Designing a minibinder against a phosphate-binding protein

A protein surface that mixes hydrocarbon side chains with charges and exposed backbone poses a chemical problem: a binder must cover the nonpolar parts while replacing the hydrogen bonds that the polar parts made with water. The site studied here was such a surface, formed by helices and loops of the phosphate ABC transporter substrate-binding protein from Noviherbaspirillum saxi. The binder, 92 residues long, faced it mainly with four β-strands. All structures and all effects on binding were computed, and none was measured.

Target sequence: MFVGGWIIAAGLMPAACSGAAEIAVIVSSKSPVSSITPNQVADIFLARIATFPTGARAVPIDQPEGSPVRDEFYEKTARKSVTQLRAYWLNLIFTGKGEPPVVAADGEAVKRAVVNNPNAVGYIRTDLLDDSVKMLLLLP

Starting binder: SEIKVNRDEFVVKEEEIEEAIRSAFKKYKVNLTKEQVEEAISEVIEAFREARKKGKDDMDMYQFNGEGVIVQIFVHYDPKKDLARLKIRIIR

Folding the sequences together gives this model.
């Protein structure tokens, strides 16, 4: 009988983890790309499409396996769990139909890679966002 | 400043796995600890043995983060041939 749990549950499950977890999809400030959809982002990062909507070559920069931002990014853009994503890549690589994106060491390394390559697209927590890069998409 | 990827691949019996991994790591001067190298070899051998035990076409992947390098190893066991395909990516 948990009728009396109202007072405690509201304070103990603030969903603070959901409110802090916004993700920015970023490109170089020199990139001509101005907008992108979550589905288009997913297609680039899953190696379904090799180009931005502009037709320019896209080079996705991933974060490391085990990173919480990576798990949330693929959940939000592709609705893939860690297990589904691993199975997806294993199938693609061994059928010769693609390979995972290159990986940067962390969000700061993603920013550096994006700054140095106008064709790169990465994702970072919004708290790392600054004017060195251009945000194409906010994933709440 | 640009991310570089070296790639290697092998088709191996169980007893060839250790040398294949060590050969790739030496060739590309992979900067992993001795413990990480032994773990990489052990994980791939165990994956091979588990797939053979099940008699299944099975796949797995492993990642190791070294100093200035990320190493990925993809394994595919072929039960018809009792062989594994190894694909190794070295990202720096």
């Amino acid at each position: 009988m948990f009728v009396g749990g109202w007072i405690i549950a509201a304070g103990l499950m603030p969903a603070a983890c959901s409110g802090a977890a916004e993700i920015a999809v970023i490109v170089s400030s020199k990139s001509p790309v101005s907008s992108i959809t979550p589905n288009q982002v997913a297609d680039i990062f899953l190696a379904r499409i090799a180009t931005f909507p502009t037709g320019a070559r896209a080079v996705p920069i991933d974060q490391p396996e085990g990173s919480p931002v990576r798990d949330e990014f693929y959940e939000k853009t592709a609705r893939k769990s860690v297990t589904q994503l691993r199975a997806y890549w294993l199938n693609l690589i061994f059928t010769g139909k693609g390979e995972p994106p290159v990986v940067a060491a962390d969000g700061e390394a993603v920013k550096r890679a994006v700054v140095n390559n106008p064709n790169a697209v990465g994702y970072i927590r919004t708290d790392l966002l600054d004017d060195s890069v251009k945000m194409l998409l906010l994933l709440p | 400043s640009e991310i570089k990827v070296n790639r290697d691949e092998f088709v191996v019996k169980e007893e060839e796995i250790e040398e294949a991994i060590r050969s790739a790591f030496k060739k590309y001067k992979v900067n992993l600890t001795k413990e990480q190298v032994e773990e990489a070899i052990s994980e791939v051998i165990e994956a091979f043995r588990e797939a053979r035990k099940k008699g299944k076409d099975d796949m797995d992947m492993y990642q190791f983060n070294g100093e200035g390098v990320i190493v990925q190893i993809f394994v595919h066991y072929d039960p018809k041939k009792d062989l594994a395909r190894l694909k190794i990516r070295i990202i720096r």

In the starting model, the binder lay against the target's helical residues R86, L90, I93 and F94 and reached along the target loop from E99 to V103. Each candidate carried one mutation in the binder and was compared with the working design, the best sequence up to that point.

Candidate 1. M59Q changed a methionine on the binder's second strand that rested against target L90 and F94. Predicted binding was essentially unchanged, and the mutation was not kept. Glutamine touched the same residues, suggesting that a flexible side chain of similar length could serve here even with a polar tip.

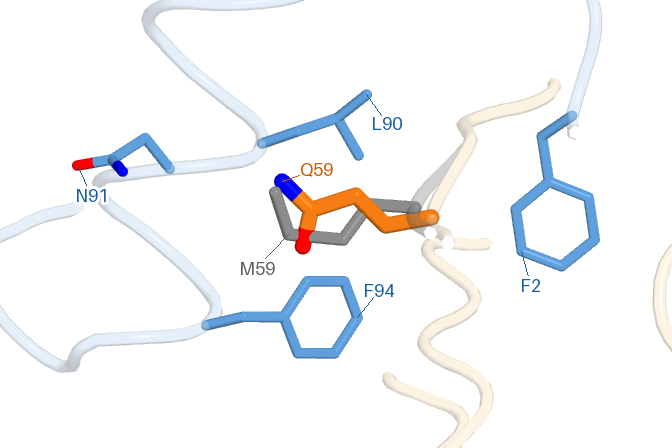
M59Q beside target L90, N91 and F94, with the old side chain in gray, the new one in orange and target residues in blue. Each close-up shows one of several predicted models, with close polar atoms joined by dashes; the discussion ignores those that don't recur across predictions.

Candidate 2. I91W replaced an isoleucine on the fourth strand that touched target V103. The mutation reduced predicted binding and was discarded. Tryptophan reached target V102 as well as V103, but contacts elsewhere were rearranged. Binder Q63 gained target E65 and binder I70 moved from target V103 to P64, while binder I3 and F74 lost target I61 and P100, respectively. The large indole may have fitted only by displacing the surrounding interface.

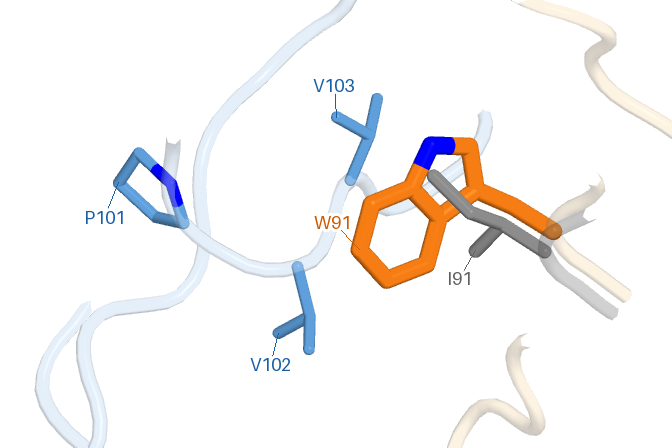
I91W with target P101, V102 and V103.

Candidate 3. F74Y added a hydroxyl to a third-strand phenylalanine that lay among target L90, I93, F94 and P100. Predicted binding was reduced, so phenylalanine stayed. Tyrosine retained target I93 and F94 but lost L90 and P100. A hydroxyl is costly to bury without a hydrogen-bond partner, and it probably suited these nonpolar surroundings poorly.

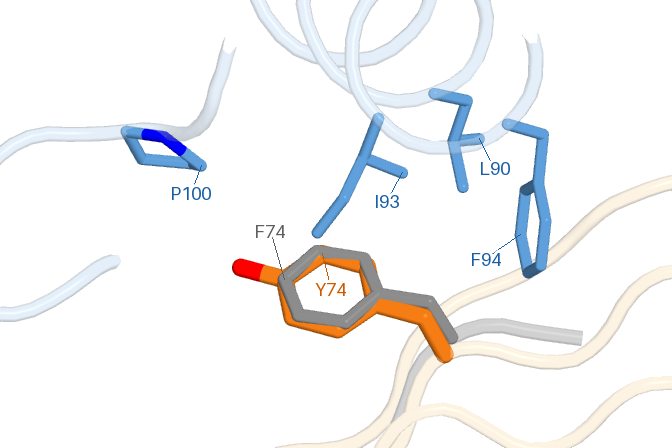
F74Y among target L90, I93, F94 and P100.

Candidate 4. R89W replaced a fourth-strand arginine that formed a salt bridge with target E99, lay against target P100 and hydrogen-bonded to that proline's backbone. The candidate was dropped because predicted binding was reduced. Tryptophan touched both residues but made neither polar interaction. Binder R85 and K87 also lost their hydrogen bonds to the target backbone, and binder F74 lost target P100. Surface contact apparently could not substitute for arginine's charge and hydrogen bonding.

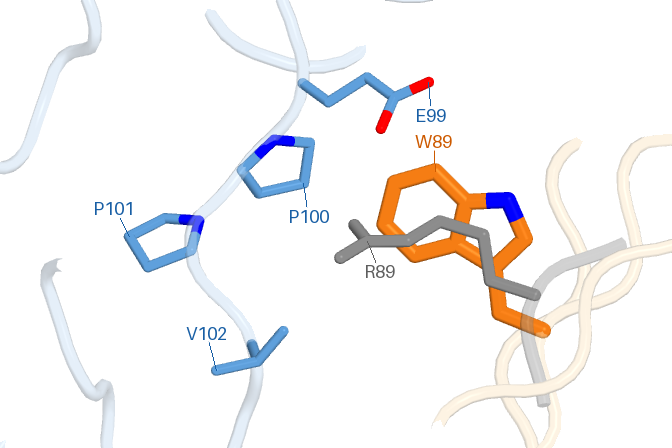
R89W beside the target loop from E99 to V102.

Candidate 5. R7H altered a first-strand arginine that also formed a salt bridge with target E99. This mutation reduced predicted binding and was set aside. Histidine still hydrogen-bonded to the glutamate, but it is shorter and mostly uncharged at neutral pH. Losing the ion pair was the likely cost.

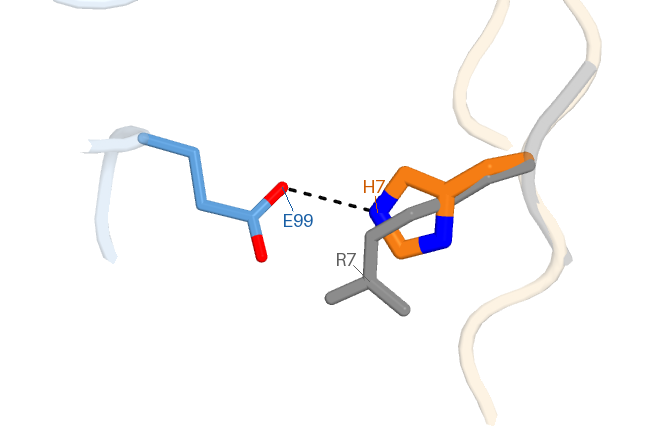
R7H with target E99.

Candidate 6. I91F returned to the isoleucine that touched target V103. Predicted binding was greatly improved, and this candidate became the working design. Phenylalanine covered both target V102 and V103. In addition, binder I3 reached target A113, and binder Q63 settled against target P64 and hydrogen-bonded to the backbone of target E65. Tryptophan had also reached both valines, so that contact alone could not explain the gain. The smaller ring probably covered them while letting the rest of the binder sit well.

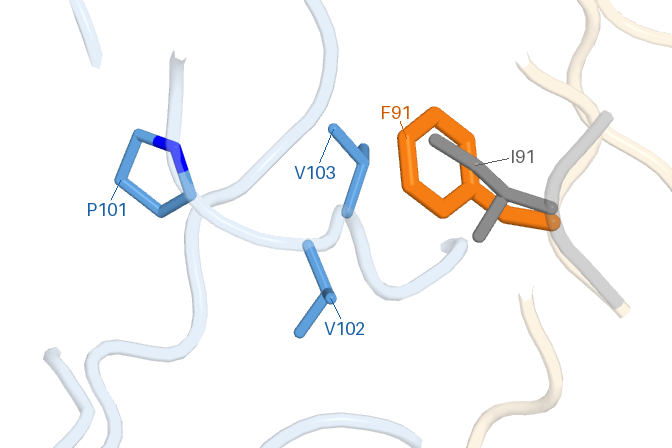
I91F with target P101, V102 and V103.

Candidate 7. F91E put a carboxylate in place of the ring lying on target V102 and V103. Predicted binding was sharply reduced, and F91 was retained. Glutamate still touched both valines and even hydrogen-bonded to the backbone of V103. However, binder I3 and V5 lost target A113 and V102, respectively, and binder Q63 lost its hydrogen bond to target E65. The new bond was probably poor compensation for placing a charge against hydrocarbon.

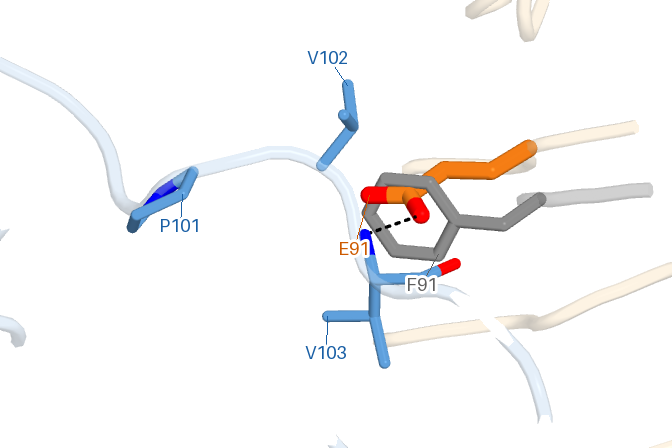
F91E with target P101, V102 and V103.

Candidate 8. V5Y enlarged a first-strand valine that touched target V102. With predicted binding about the same, the working design stood. Tyrosine kept that contact and both touched and hydrogen-bonded to target E99. Binder F74 picked up target L90, but binder R89 no longer lay as closely against E99. The gains and the loss may have offset each other.

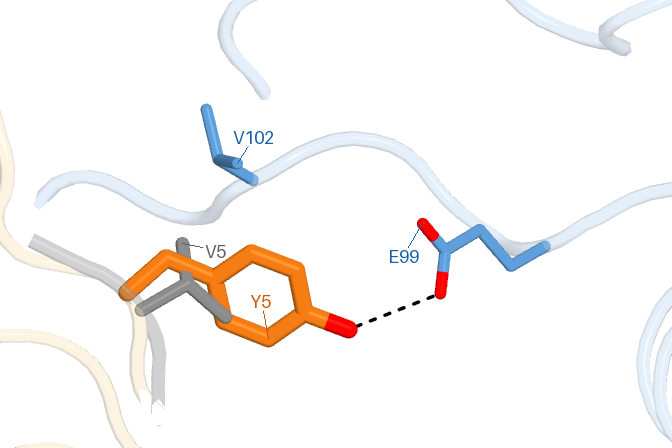
V5Y with target E99 and V102.

Candidate 9. R89G removed the side chain that lay along target E99 and P100, pairing with the former's charge and the latter's backbone. Predicted binding was drastically reduced, and the mutation was not adopted. The complex could not be modelled with confidence, so no new contacts could be assigned. Loss of the arginine's interactions was a plausible cause, although glycine can also destabilize a β-strand.

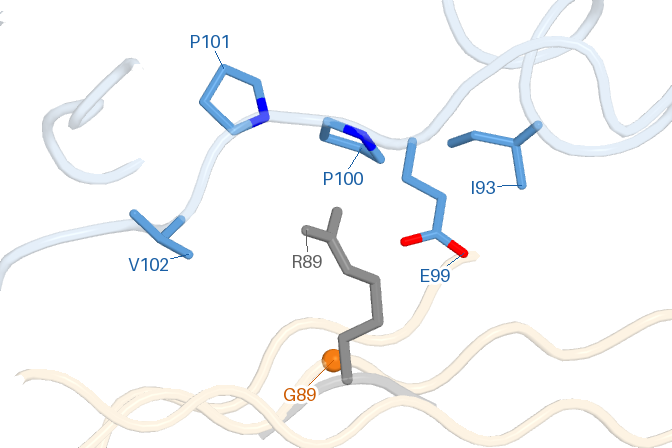
R89G near target I93 and the loop from E99 to V102.

Candidate 10. M61F changed a second-strand methionine that touched target R86 and L90 and made a backbone hydrogen bond to R86. It left predicted binding about where it had been and was not carried forward. Phenylalanine preserved these interactions and added contact with target E65. A backbone hydrogen bond needs no particular side chain, which may partly explain the tolerance.

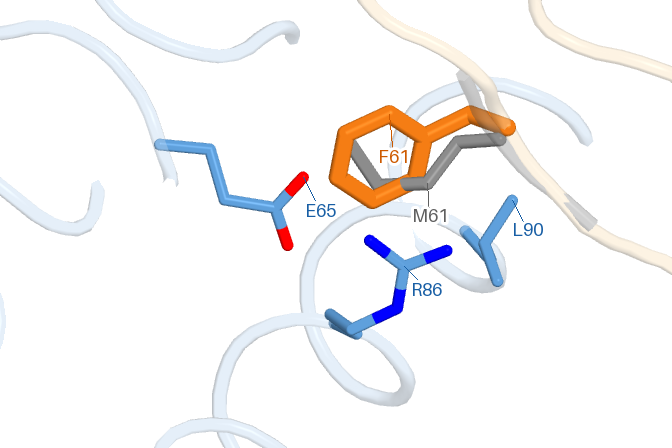
M61F with target E65, R86 and L90.

Candidate 11. R85K exchanged a fourth-strand arginine, which rested on target F94, for lysine. Predicted binding was effectively unchanged, and arginine remained. Lysine lay against the same ring, probably because both residues offer a long hydrocarbon stem ending in a positive charge.

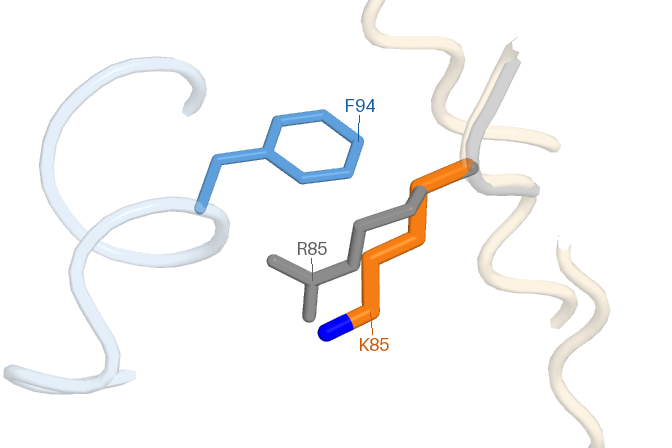
R85K with target F94.

Candidate 12. F74H replaced the phenylalanine that, in the working design, touched target I93, F94 and P100. A large reduction in predicted binding ruled the candidate out. Histidine touched target L90, I93 and F94 but missed P100. Binder M61 shifted its packing from target R86 and L90 to E65, and binder R89 lost close packing with target E99. Both histidine and tyrosine had added polarity and lost the proline, suggesting that this position needed a wholly nonpolar ring.

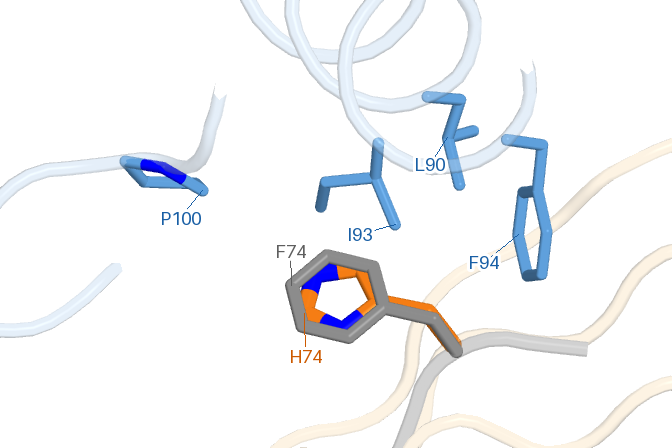
F74H among target L90, I93, F94 and P100.

Candidate 13. H76K changed a third-strand histidine that touched target F94. Predicted binding was improved, and the working design now carried both I91F and H76K. Lysine also touched F94, so the contacts did not explain the gain. Its flexible stem may have fitted the ring better, or its charge may have interacted favorably with the aromatic face.

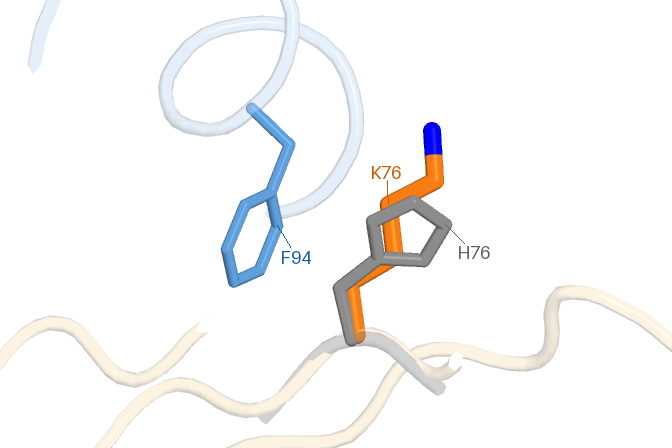
H76K with target F94.

Candidate 14. Q72W replaced a third-strand glutamine that only grazed target V103. There was no appreciable change in predicted binding, and glutamine was kept. Tryptophan lay against target P100 and V103, binder F74 reached target L90, and binder K87 hydrogen-bonded to the backbone of target I93. Meanwhile, binder D60 lost its salt bridge to target R86, and binder M61 lost both its hydrogen bond to R86 and its contact with L90. The gains seemed to have been paid for along the second strand.

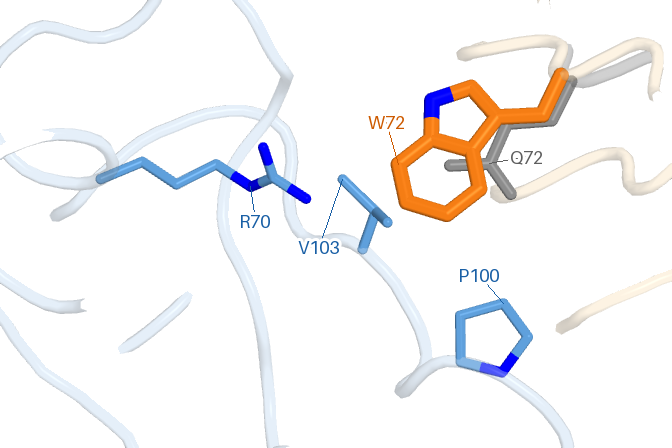
Q72W with target R70, P100 and V103.

Candidate 15. R7K revisited the first-strand arginine paired with target E99. Predicted binding held steady, so the working design stayed as it was. Lysine preserved the salt bridge, although binder R89 lost close packing with the glutamate. Together with R7H, this suggested that a positive charge on a long side chain mattered more here than arginine itself.

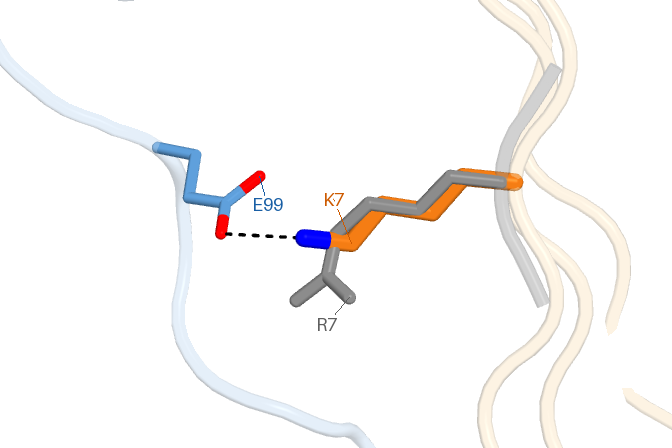
R7K with target E99.

Candidate 16. R85H changed the arginine that, in the current working design, both rested on target F94 and hydrogen-bonded to its backbone. The mutation left predicted binding roughly unchanged and was not retained. Histidine kept the side-chain contact without the hydrogen bond, and binder I70 lost target P64. Since lysine had also been tolerated, neither that bond nor the exact side chain appeared to matter much.

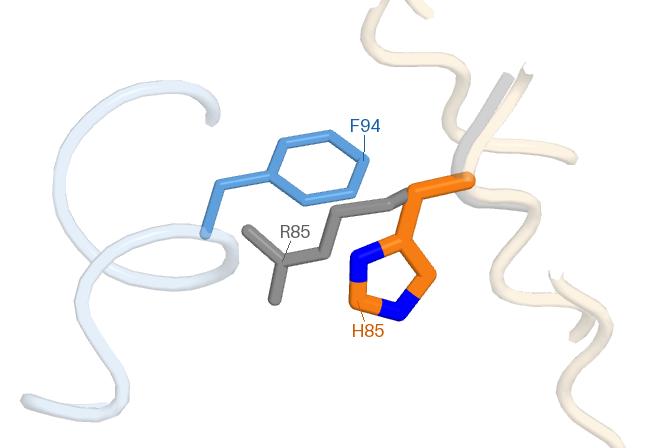
R85H with target F94.

Candidate 17. R89L put a purely nonpolar side chain in place of the arginine engaging target E99 and P100. Predicted binding was severely reduced, and arginine was kept. As with glycine, the model gave no reliable arrangement of the complex. Leucine is well tolerated in strands, so the missing charge and hydrogen bonding became the likelier common explanation for all the substitutions tried here.

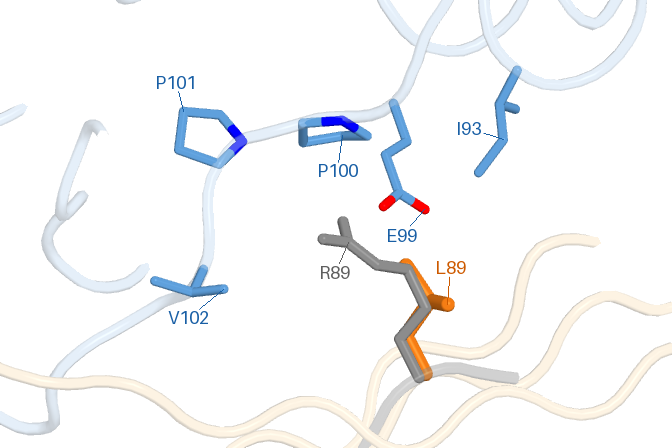
R89L laid onto the earlier design's pose, near target I93 and the loop from E99 to V102.

Candidate 18. F91L exchanged the ring on target V102 and V103 for a branched aliphatic side chain. The result was a large reduction in predicted binding, and phenylalanine stayed. Leucine touched both valines, and binder K87 gained a hydrogen bond to the backbone of target I93. However, binder V5 and I70 lost target V102 and P64, respectively, and binder Q63 lost its hydrogen bond to target E65. Hydrophobicity alone was evidently insufficient, and phenylalanine's size and flat shape probably helped position the neighboring strands.

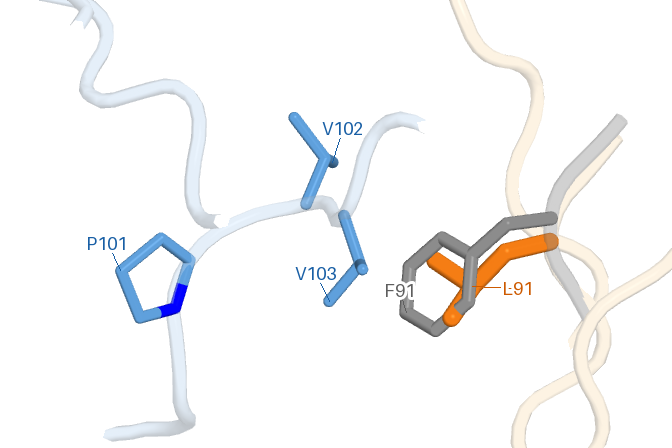
F91L with target P101, V102 and V103.

The best design overall was candidate 13, which carried I91F and H76K. Its interface was modelled with confidence, and its predicted binding was greatly improved over the start.

Final binder: SEIKVNRDEFVVKEEEIEEAIRSAFKKYKVNLTKEQVEEAISEVIEAFREARKKGKDDMDMYQFNGEGVIVQIFVKYDPKKDLARLKIRIFR

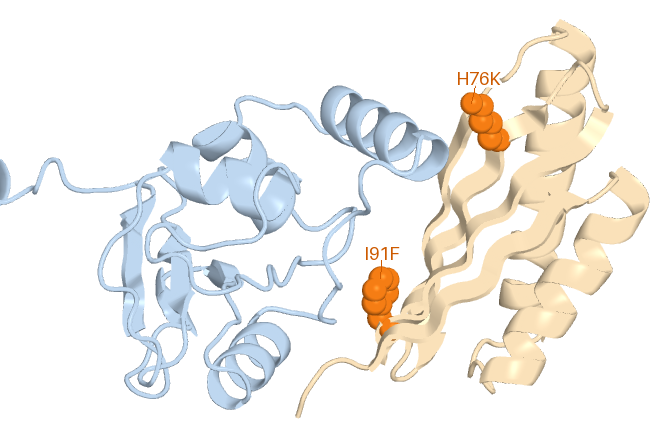
The final complex, with the target in pale blue, the binder in pale orange and the mutated side chains at binder positions 76 and 91 as orange spheres.

The predictions favored closely fitted nonpolar rings on the target's hydrophobic patches. Binder position 91, over target V102 and V103, did best with phenylalanine: isoleucine and leucine offered too little, tryptophan probably too much, and glutamate the wrong chemistry. Binder position 74, against target I93, F94 and P100, also favored phenylalanine over the more polar tyrosine and histidine.

Around target E99, the predictions favored positive charge. Binder position 89 needed arginine among the residues tried, probably because it both paired with the glutamate and hydrogen-bonded to the backbone of target P100. Binder position 7 accepted arginine or lysine, and lysine was preferred to histidine at binder position 76, beside target F94.

Binder positions 5, 59, 61, 72 and 85 tolerated the mutations tried without predicted benefit. The changes to avoid were polar groups on the hydrophobic patches, loss of positive charge near target E99, and added bulk that gained contacts only at the expense of others.